Engineer: What is the target, and where does the binder sit?

Analyst: It is IsdG, a bacterial heme-degrading monooxygenase. The site spans helices, strands and loops, mixing hydrophobic side chains with several arginines. All structures and outcomes here come from computation, not from measurements of binding.

Engineer: The target sequence is: MSVVKINAISVPEGAGPELEKRFAARKHAVDQEPGFEGFQLLRPTAGEDRYFVVTTWASEEDFQRWRDGRMPAAHAAEQGGRPAPVATGADLLEFEVVDLG

The starting 94-residue minibinder is: SEEERRIMKEILERFLKRYLGIESFEEFEKYADAALFSGPNVGVFFAPDFLKDPNEENFKNLGFFYAMMSEEEQKKFKKVFEEVLEELEKERNQ

Computed backbone of the complex, before any changes:
């Protein structure tokens, strides 16, 4: 079952264009990861003030393997659970893709 | 100045090693990408270019890194900053 992860980023005033520039420079950082299916960077226009980094993975296991490989110290410190959210800057929203036939 | 940028590079390297266990640029780049795409420490995304090339543009972008830190993280960063300044004063007095 494909999963979608949305990193909702609270961007300081004036930082949006720089964030977009750096994303453009790093857009291929995950392209070759097993199970990665794509991403989008969404700029807020109405109803939401945060940028959304939307990633799609073939499975939850593929996402966890990728994140654990890059952030093992944080994962190990919180064994058996999810890392506590940082109070500032970002929230990770997690979804399963519903098969509507 | 160039000296200020060198001092800031030392501070950032020490902060990353002490609080994130990051000792190489390659490891830091991977961590920063993961944080950007999945959180929680998104602000670190602005830092890798400064470590690679501590020029004026990359130094200015570190302001976003600091601004996106939690209050607890800012306190930790300030503590490392004070340590580095203290070491520089001791060297100057020798």
């Amino acid at each position: 079952m494909s999963v979608v992860k949305i990193n909702a980023i609270s961007v300081p005033e004036g930082a949006g264009p720089e964030l977009e520039k750096r994303f453009a420079a790093r857009k291929h950082a995950v392209d070759q990861e097993p199970g990665f299916e794509g991403f989008q960077l969404l700029r807020p226009t109405a109803g939401e003030d945060r940028y959304f980094v939307v990633t799609t993975w073939a499975s939850e296991e593929d996402f966890q393997r990728w994140r654990d490989g890059r952030m093992p110290a944080a994962h190990a410190a919180e064994q058996g659970g999810r890392p506590a959210p940082v109070a500032t800057g970002a929230d990770l929203l997690e979804f399963e893709v519903v098969d509507l036939g | 100045s160039e000296e200020e940028r060198r001092i800031m590079k030392e501070i950032l390297e020490r902060f990353l090693k002490r609080y994130l266990g990051i000792e190489s640029f390659e490891e830091f780049e991977k961590y920063a990408d993961a944080a950007l795409f999945s959180g929680p420490n998104v602000g670190v995304f602005f830092a890798p270019d400064f470590l690679k090339d501590p020029n004026e543009e990359n130094f200015k972008n570190l302001g976003f890194f600091y601004a996106m830190m939690s209050e607890e993280e800012q306190k930790k960063f300030k503590k490392v900053f004070e340590e580095v300044l203290e070491e520089l004063e001791k060297e100057r007095n020798q």

What does mutating the binder's Pro40 to Val do?

Analyst: This loop proline grazes target Arg67, Met71, Thr88 and Ala90. Valine scores below the start and is dropped. No reliable pose emerges, so contacts cannot explain why.

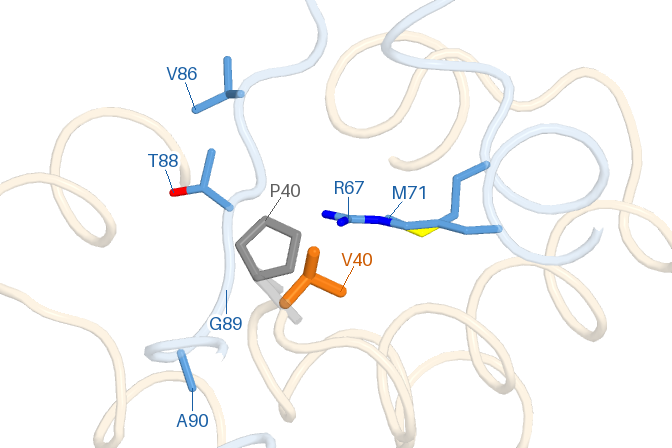
Binder Pro40 to Val near target Arg67, Met71 and Thr88, with the old side chain gray, the new orange and target residues blue. Each close-up shows one of several predicted models, with close polar atoms joined by dashes; some don't hold up in repeat predictions, and the text doesn't count them.

Engineer: And Pro40 to Val together with Phe45 to Val and Pro48 to Tyr?

Analyst: In binder helix 3, Phe45 lies against target Arg22 and Arg26, while Pro48 has no stable contact. The trio scores above the start and becomes the running best. Val40 meets target Ala87, Val45 keeps Arg22, and Tyr48 takes up Arg26. Since Val40 alone scores lower, the helix mutations probably matter, perhaps by removing a helix-straining proline.

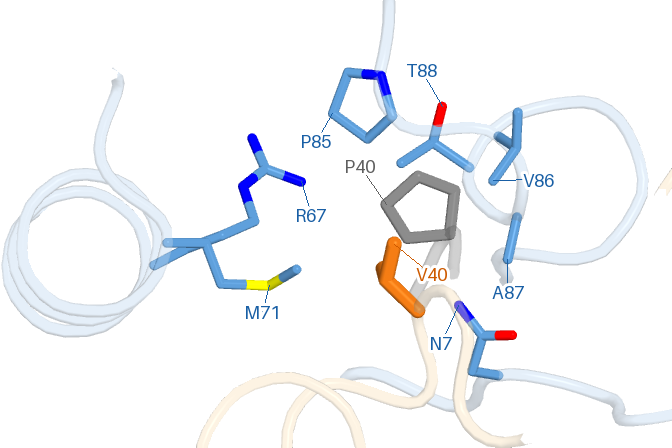
Binder Pro40 to Val near target Val86, Ala87 and Thr88.

Engineer: What about Asn61 to Phe?

Analyst: Asn61, in helix 4, brushes target Glu18 and Arg22. The mutation scores about level and is not kept. The ring rests on Glu18, apparently gaining little from a charged partner.

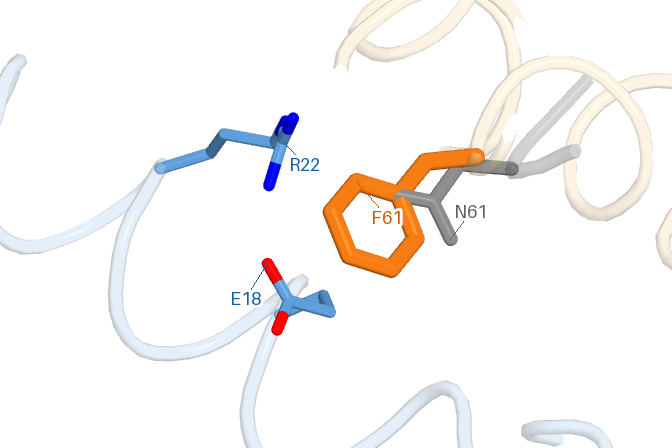
Binder Asn61 to Phe beside target Glu18 and Arg22.

Engineer: Asp49 to Gln?

Analyst: Asp49, in helix 3, forms a salt bridge with target Arg22. Glutamine scores far below the running best. The binder cannot be placed reliably, suggesting that the charge pair helps anchor it.

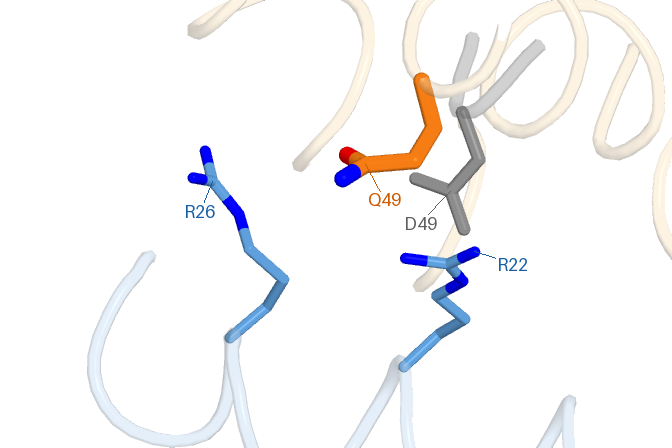
Binder Asp49 to Gln near target Arg22 and Arg26.

Engineer: Ala47 to Phe, in the same helix?

Analyst: Ala47 makes no lasting target contact. The result is essentially unchanged, so alanine stays. Phenylalanine finds no partner either, and binder Tyr48 leaves target Arg26.

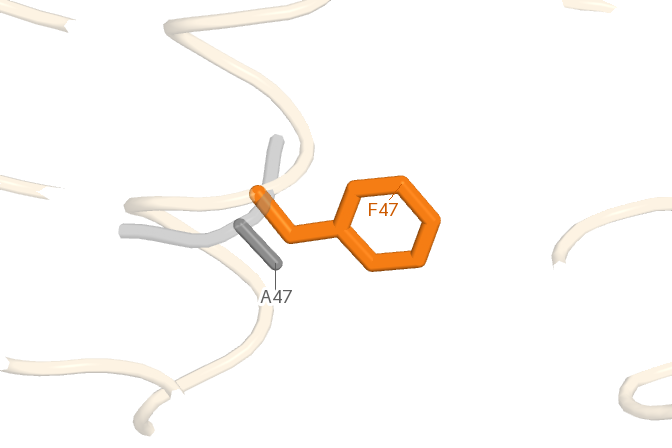
Binder Ala47 to Phe, with no target residue close enough to draw.

Engineer: Ala34 to Phe?

Analyst: Ala34, in helix 2, touches target Arg70 and Met71. This mutation is expected to help and is carried forward. The ring lies against target Trp66, Arg67 and Arg70, plausibly covering more of that helix.

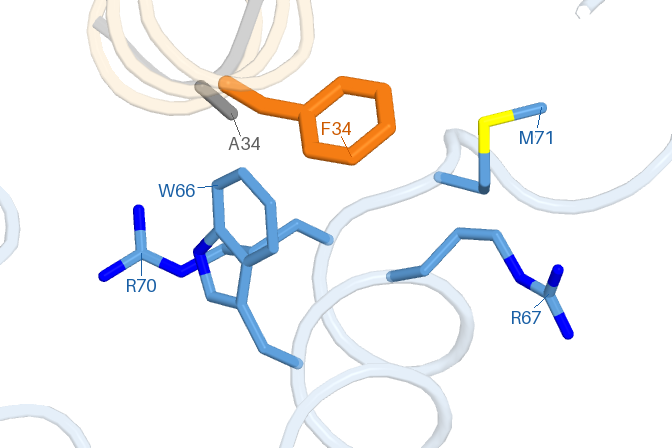
Binder Ala34 to Phe beside target Trp66, Arg67, Arg70 and Met71.

Engineer: How about Tyr31 to Asp, Phe34 to Leu and Ser38 to Arg?

Analyst: Flanking Phe34 in helix 2, Tyr31 touches target Pro72 and Ser38 touches target Trp66. The set scores below the running best. Asp31 only skims target Arg70, and Leu34 keeps Arg70 alone. Arg38 hydrogen-bonds to the target backbone but brings positive charge near Arg70. Repulsion or lost packing could be responsible.

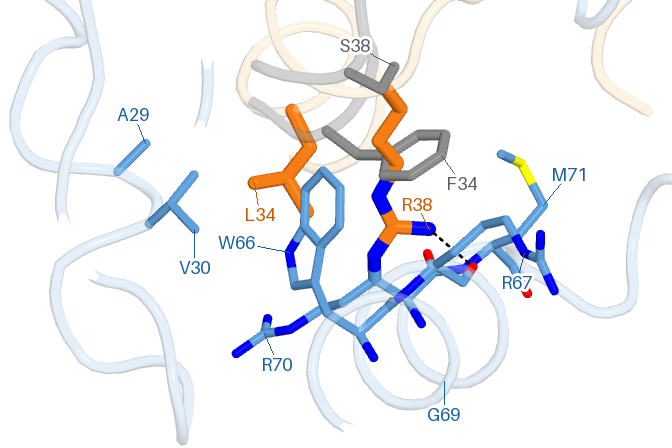
Binder Ser38 to Arg and Phe34 to Leu near target Trp66, Arg67 and Arg70.

Engineer: Lys30 to Gln?

Analyst: Lys30, in helix 2, just reaches target Arg70. The swap is roughly neutral and is not adopted. Glutamine holds no contact, so the position seems peripheral.

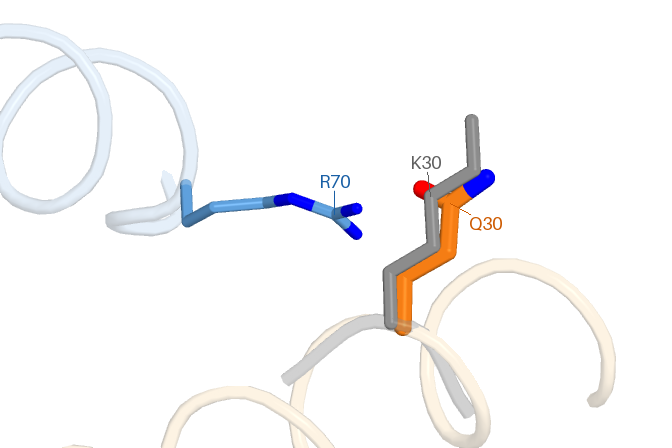
Binder Lys30 to Gln near target Arg70.

Engineer: Tyr31 to Leu, Val45 to Leu and Glu73 to Met?

Analyst: Tyr31 contacts target Pro72 and Val45 target Arg22, while Glu73, in helix 5, has no regular partner. Together these are expected to hurt. Leu31 loses its contact, Leu45 keeps Arg22, and Met73 reaches target Val86. Losing the tyrosine may matter, but no mutation is isolated.

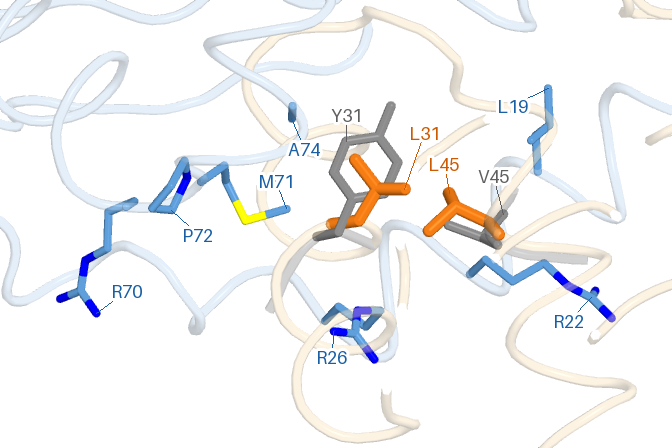
Binder Val45 to Leu and Tyr31 to Leu with target Arg22 and Pro72.

Engineer: What if Phe34 returns to Ala, with Tyr48 to Leu?

Analyst: Phe34 covers target Trp66, Arg67 and Arg70, and Tyr48 leans on target Arg26. The pair roughly ties the running best, which stands. Ala34 retains only Arg70, and Leu48 hardly reaches Arg26, whose salt bridge switches from binder Asp49 to Glu29. The contacts don't explain the tie; Phe34's benefit may depend on context.

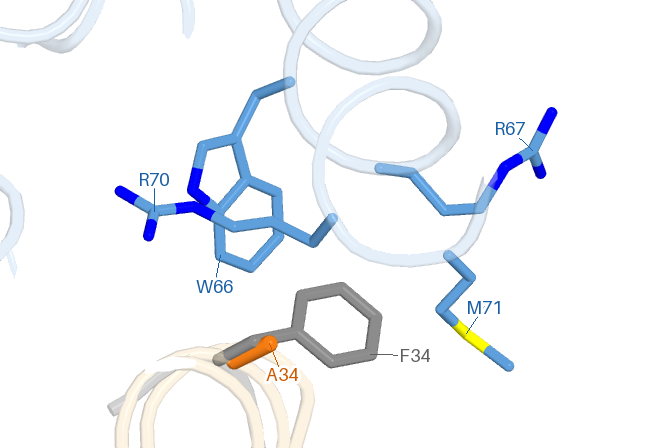
Binder Phe34 to Ala beside target Trp66, Arg67 and Arg70.

Engineer: Phe34 to Ser, Asp49 to Ser and Lys76 to Leu?

Analyst: Phe34 sits as before, Asp49 pairs with target Arg22 and Arg26, and Lys76, in helix 5, lacks a stable contact. This combination scores below the running best. Ser34 touches only target Arg70, Ser49 hydrogen-bonds to Arg22, and Leu76 grazes target Arg82. The missing charge is a likely contributor, as with Gln49.

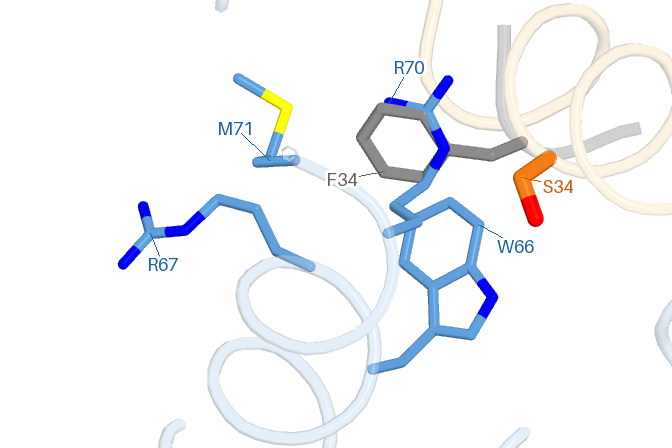
Binder Phe34 to Ser beside target Trp66, Arg67 and Arg70.

Engineer: Val45 to Leu with Met68 to Trp?

Analyst: Val45 meets target Arg22, and Met68, in helix 4, meets target Pro12. The pair is expected to hurt. Leu45 keeps Arg22, while Trp68 adds target Ile9, Val11, Ala15 and a hydrogen bond to Ser10's backbone. However, binder Phe46 loses target Leu19, so the added bulk may disturb existing packing.

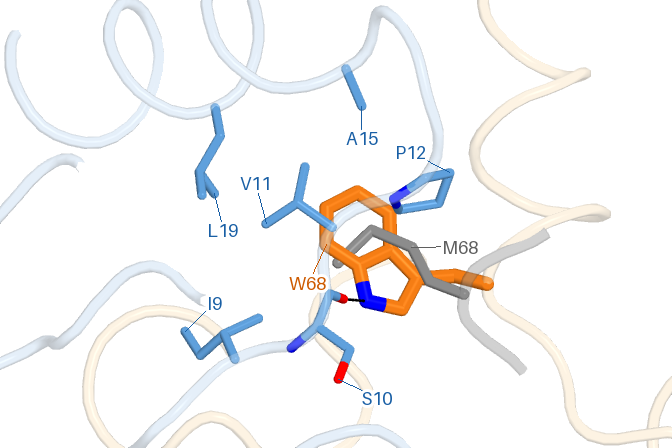
Binder Met68 to Trp near target Ile9, Ser10, Val11 and Pro12.

Engineer: Phe37 to Glu, Ser38 to Met and Gly39 to Tyr?

Analyst: Near the end of helix 2, Phe37 nestles among target Arg26, Lys27, Val30, Phe39 and Trp66. Ser38 also touches Trp66, and the binder's loop residue Gly39 skims target Asn7, Ile9 and Val53. The variant scores below the running best. The pose shifts: Glu37 pairs with target Arg70, Met38 lies along that helix, and Tyr39 reaches the target's aromatic cluster. That apparently fails to replace Phe37's packing.

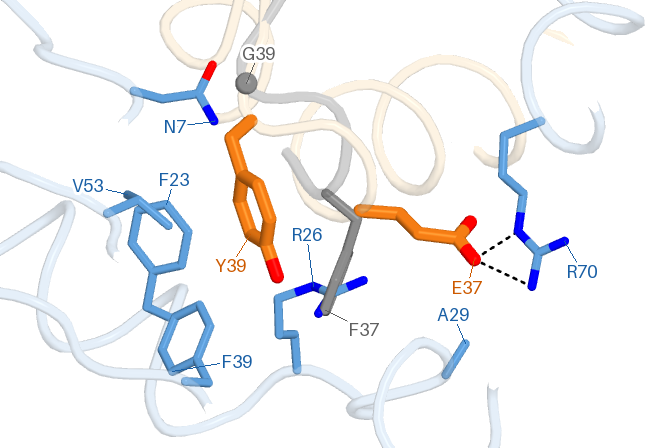
Binder Phe37 to Glu and Gly39 to Tyr near target Phe23, Phe39 and Arg70, with the old binder laid onto the new pose.

Engineer: Leu36 to Glu?

Analyst: Leu36, in helix 2, rests against target Phe23 and Arg26. Glutamate is expected to hurt. It forms a salt bridge with Arg26, but binder Asp49 loses its own to that arginine. It probably just trades bridges while putting charge beside hydrophobic Phe23.

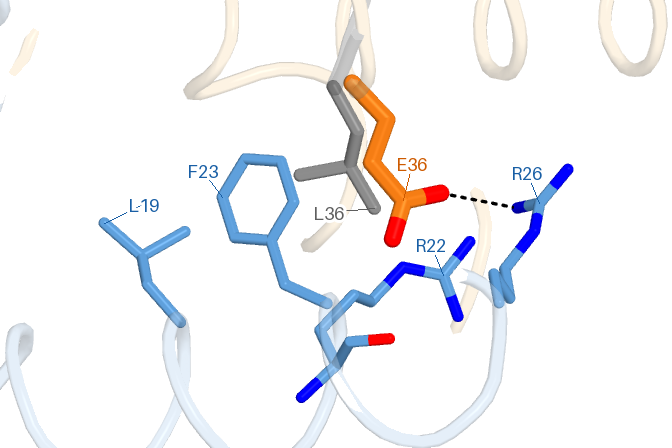
Binder Leu36 to Glu near target Arg22, Phe23 and Arg26.

Engineer: Lys76 to Trp?

Analyst: Lys76 still has no consistent partner. Tryptophan scores above the running best and is kept. It settles against target Arg82 and Pro83, and binder Glu72 also meets Pro83. The broad ring likely extends the interface onto this loop.

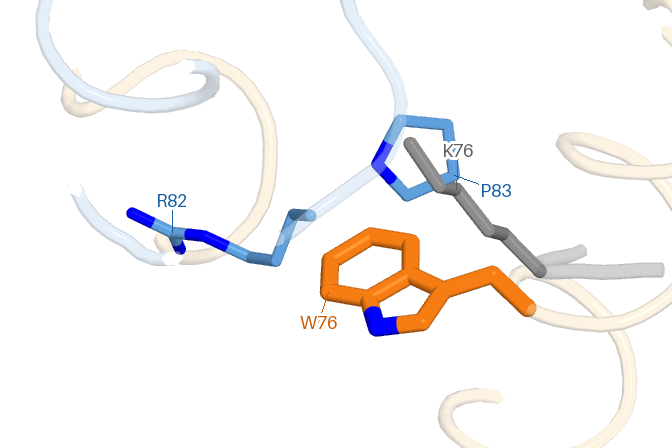
Binder Lys76 to Trp beside target Arg82 and Pro83.

Engineer: Phe46 to Tyr?

Analyst: Phe46, in helix 3, fits against target Glu18, Leu19 and Arg22. Tyrosine is expected to hurt badly. It hydrogen-bonds to Leu19's backbone but loses the packing on that residue, suggesting that a hydroxyl fits poorly here.

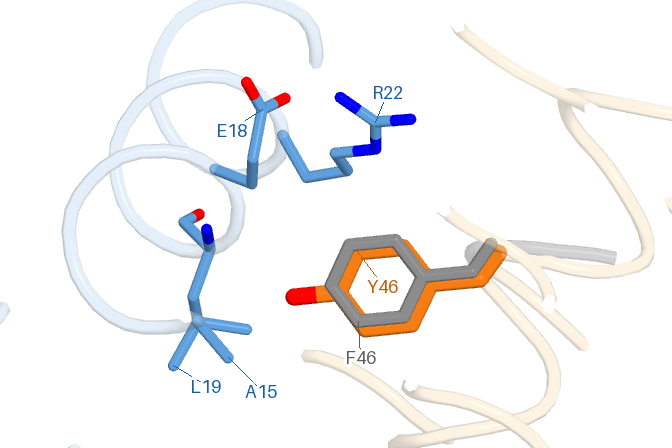
Binder Phe46 to Tyr among target Glu18, Leu19 and Arg22.

Engineer: Ala32 to Val and Ser38 to Tyr?

Analyst: In helix 2, Ala32 has no persistent contact, while Ser38 touches target Trp66 and makes a backbone hydrogen bond to target Asn7. The pair scores above the running best, and both carry forward. Tyr38 keeps those contacts and adds target Phe63, Arg67, Met71 and Leu92, while Val32 finds none. The uncharged ring is the likelier cause, though it is not isolated.

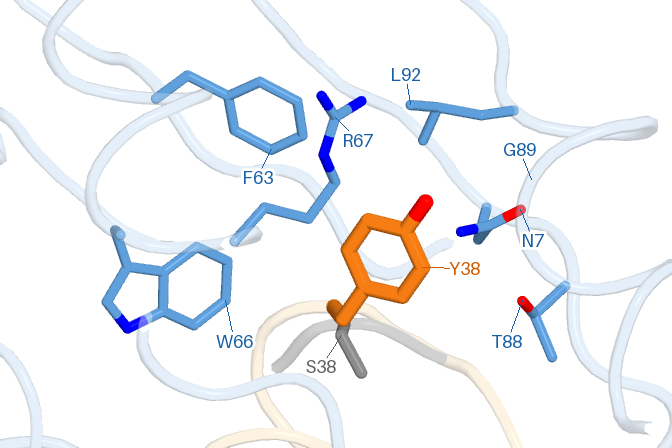
Binder Ser38 to Tyr among target Asn7, Phe63, Trp66 and Leu92.

Engineer: Phe34 to Gln?

Analyst: Phe34 now covers target Trp66, Arg67, Arg70 and Met71. Glutamine scores below the running best. It hydrogen-bonds to that helix's backbone, but packing on Arg67 disappears, as does binder Glu29's bridge to target Arg26. The new bonds may not repay the cost of burying an amide.

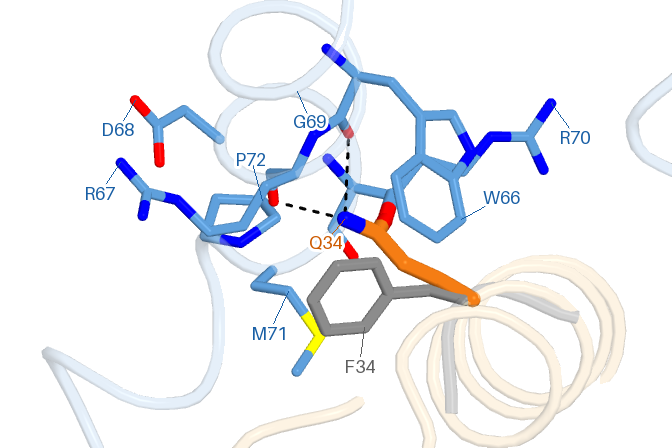
Binder Phe34 to Gln beside target Trp66, Arg67, Arg70 and Met71.

Engineer: Which design is best overall?

Analyst: The one carrying Val32, Phe34, Tyr38, Val40, Val45, Tyr48 and Trp76. It scores far above the start, with a confidently predicted interface. Its sequence is: SEEERRIMKEILERFLKRYLGIESFEEFEKYVDFALFYGVNVGVVFAYDFLKDPNEENFKNLGFFYAMMSEEEQKWFKKVFEEVLEELEKERNQ

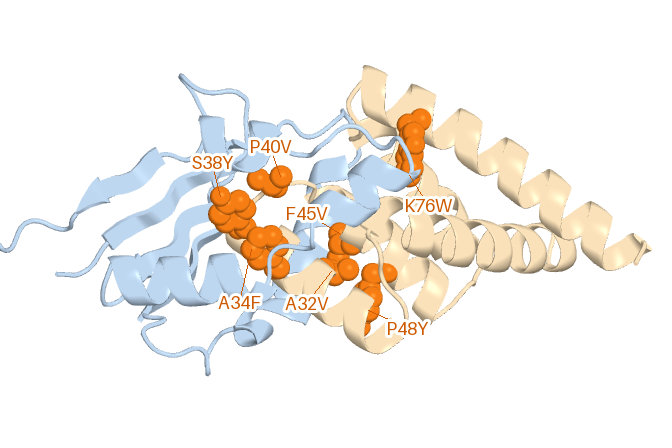
The final complex, with the target pale blue, the binder pale orange and side chains that differ from the start as orange spheres.

Engineer: What does this target want from a binder?

Analyst: The predictions favor a hydrophobic center: binder Leu36 on target Phe23, Phe37 against target Val30, Phe39 and Trp66, and Phe46 on target Leu19. They also favor an acid at binder position 49, paired with target Arg22.

Aromatic rings extend that center, with binder Phe34 and Tyr38 around target Trp66, and binder Trp76 on target Arg82 and Pro83. Phe34's advantage seems conditional, and Tyr38's comes only alongside Val32.

They argue against neutralizing binder Asp49, adding a hydroxyl at 46, or placing glutamate at 36 or glutamine at 34. Less certainly, they disfavor charge at 37 or 38. Extra hydrogen bonds and contacts are not expected to help when they cost central packing.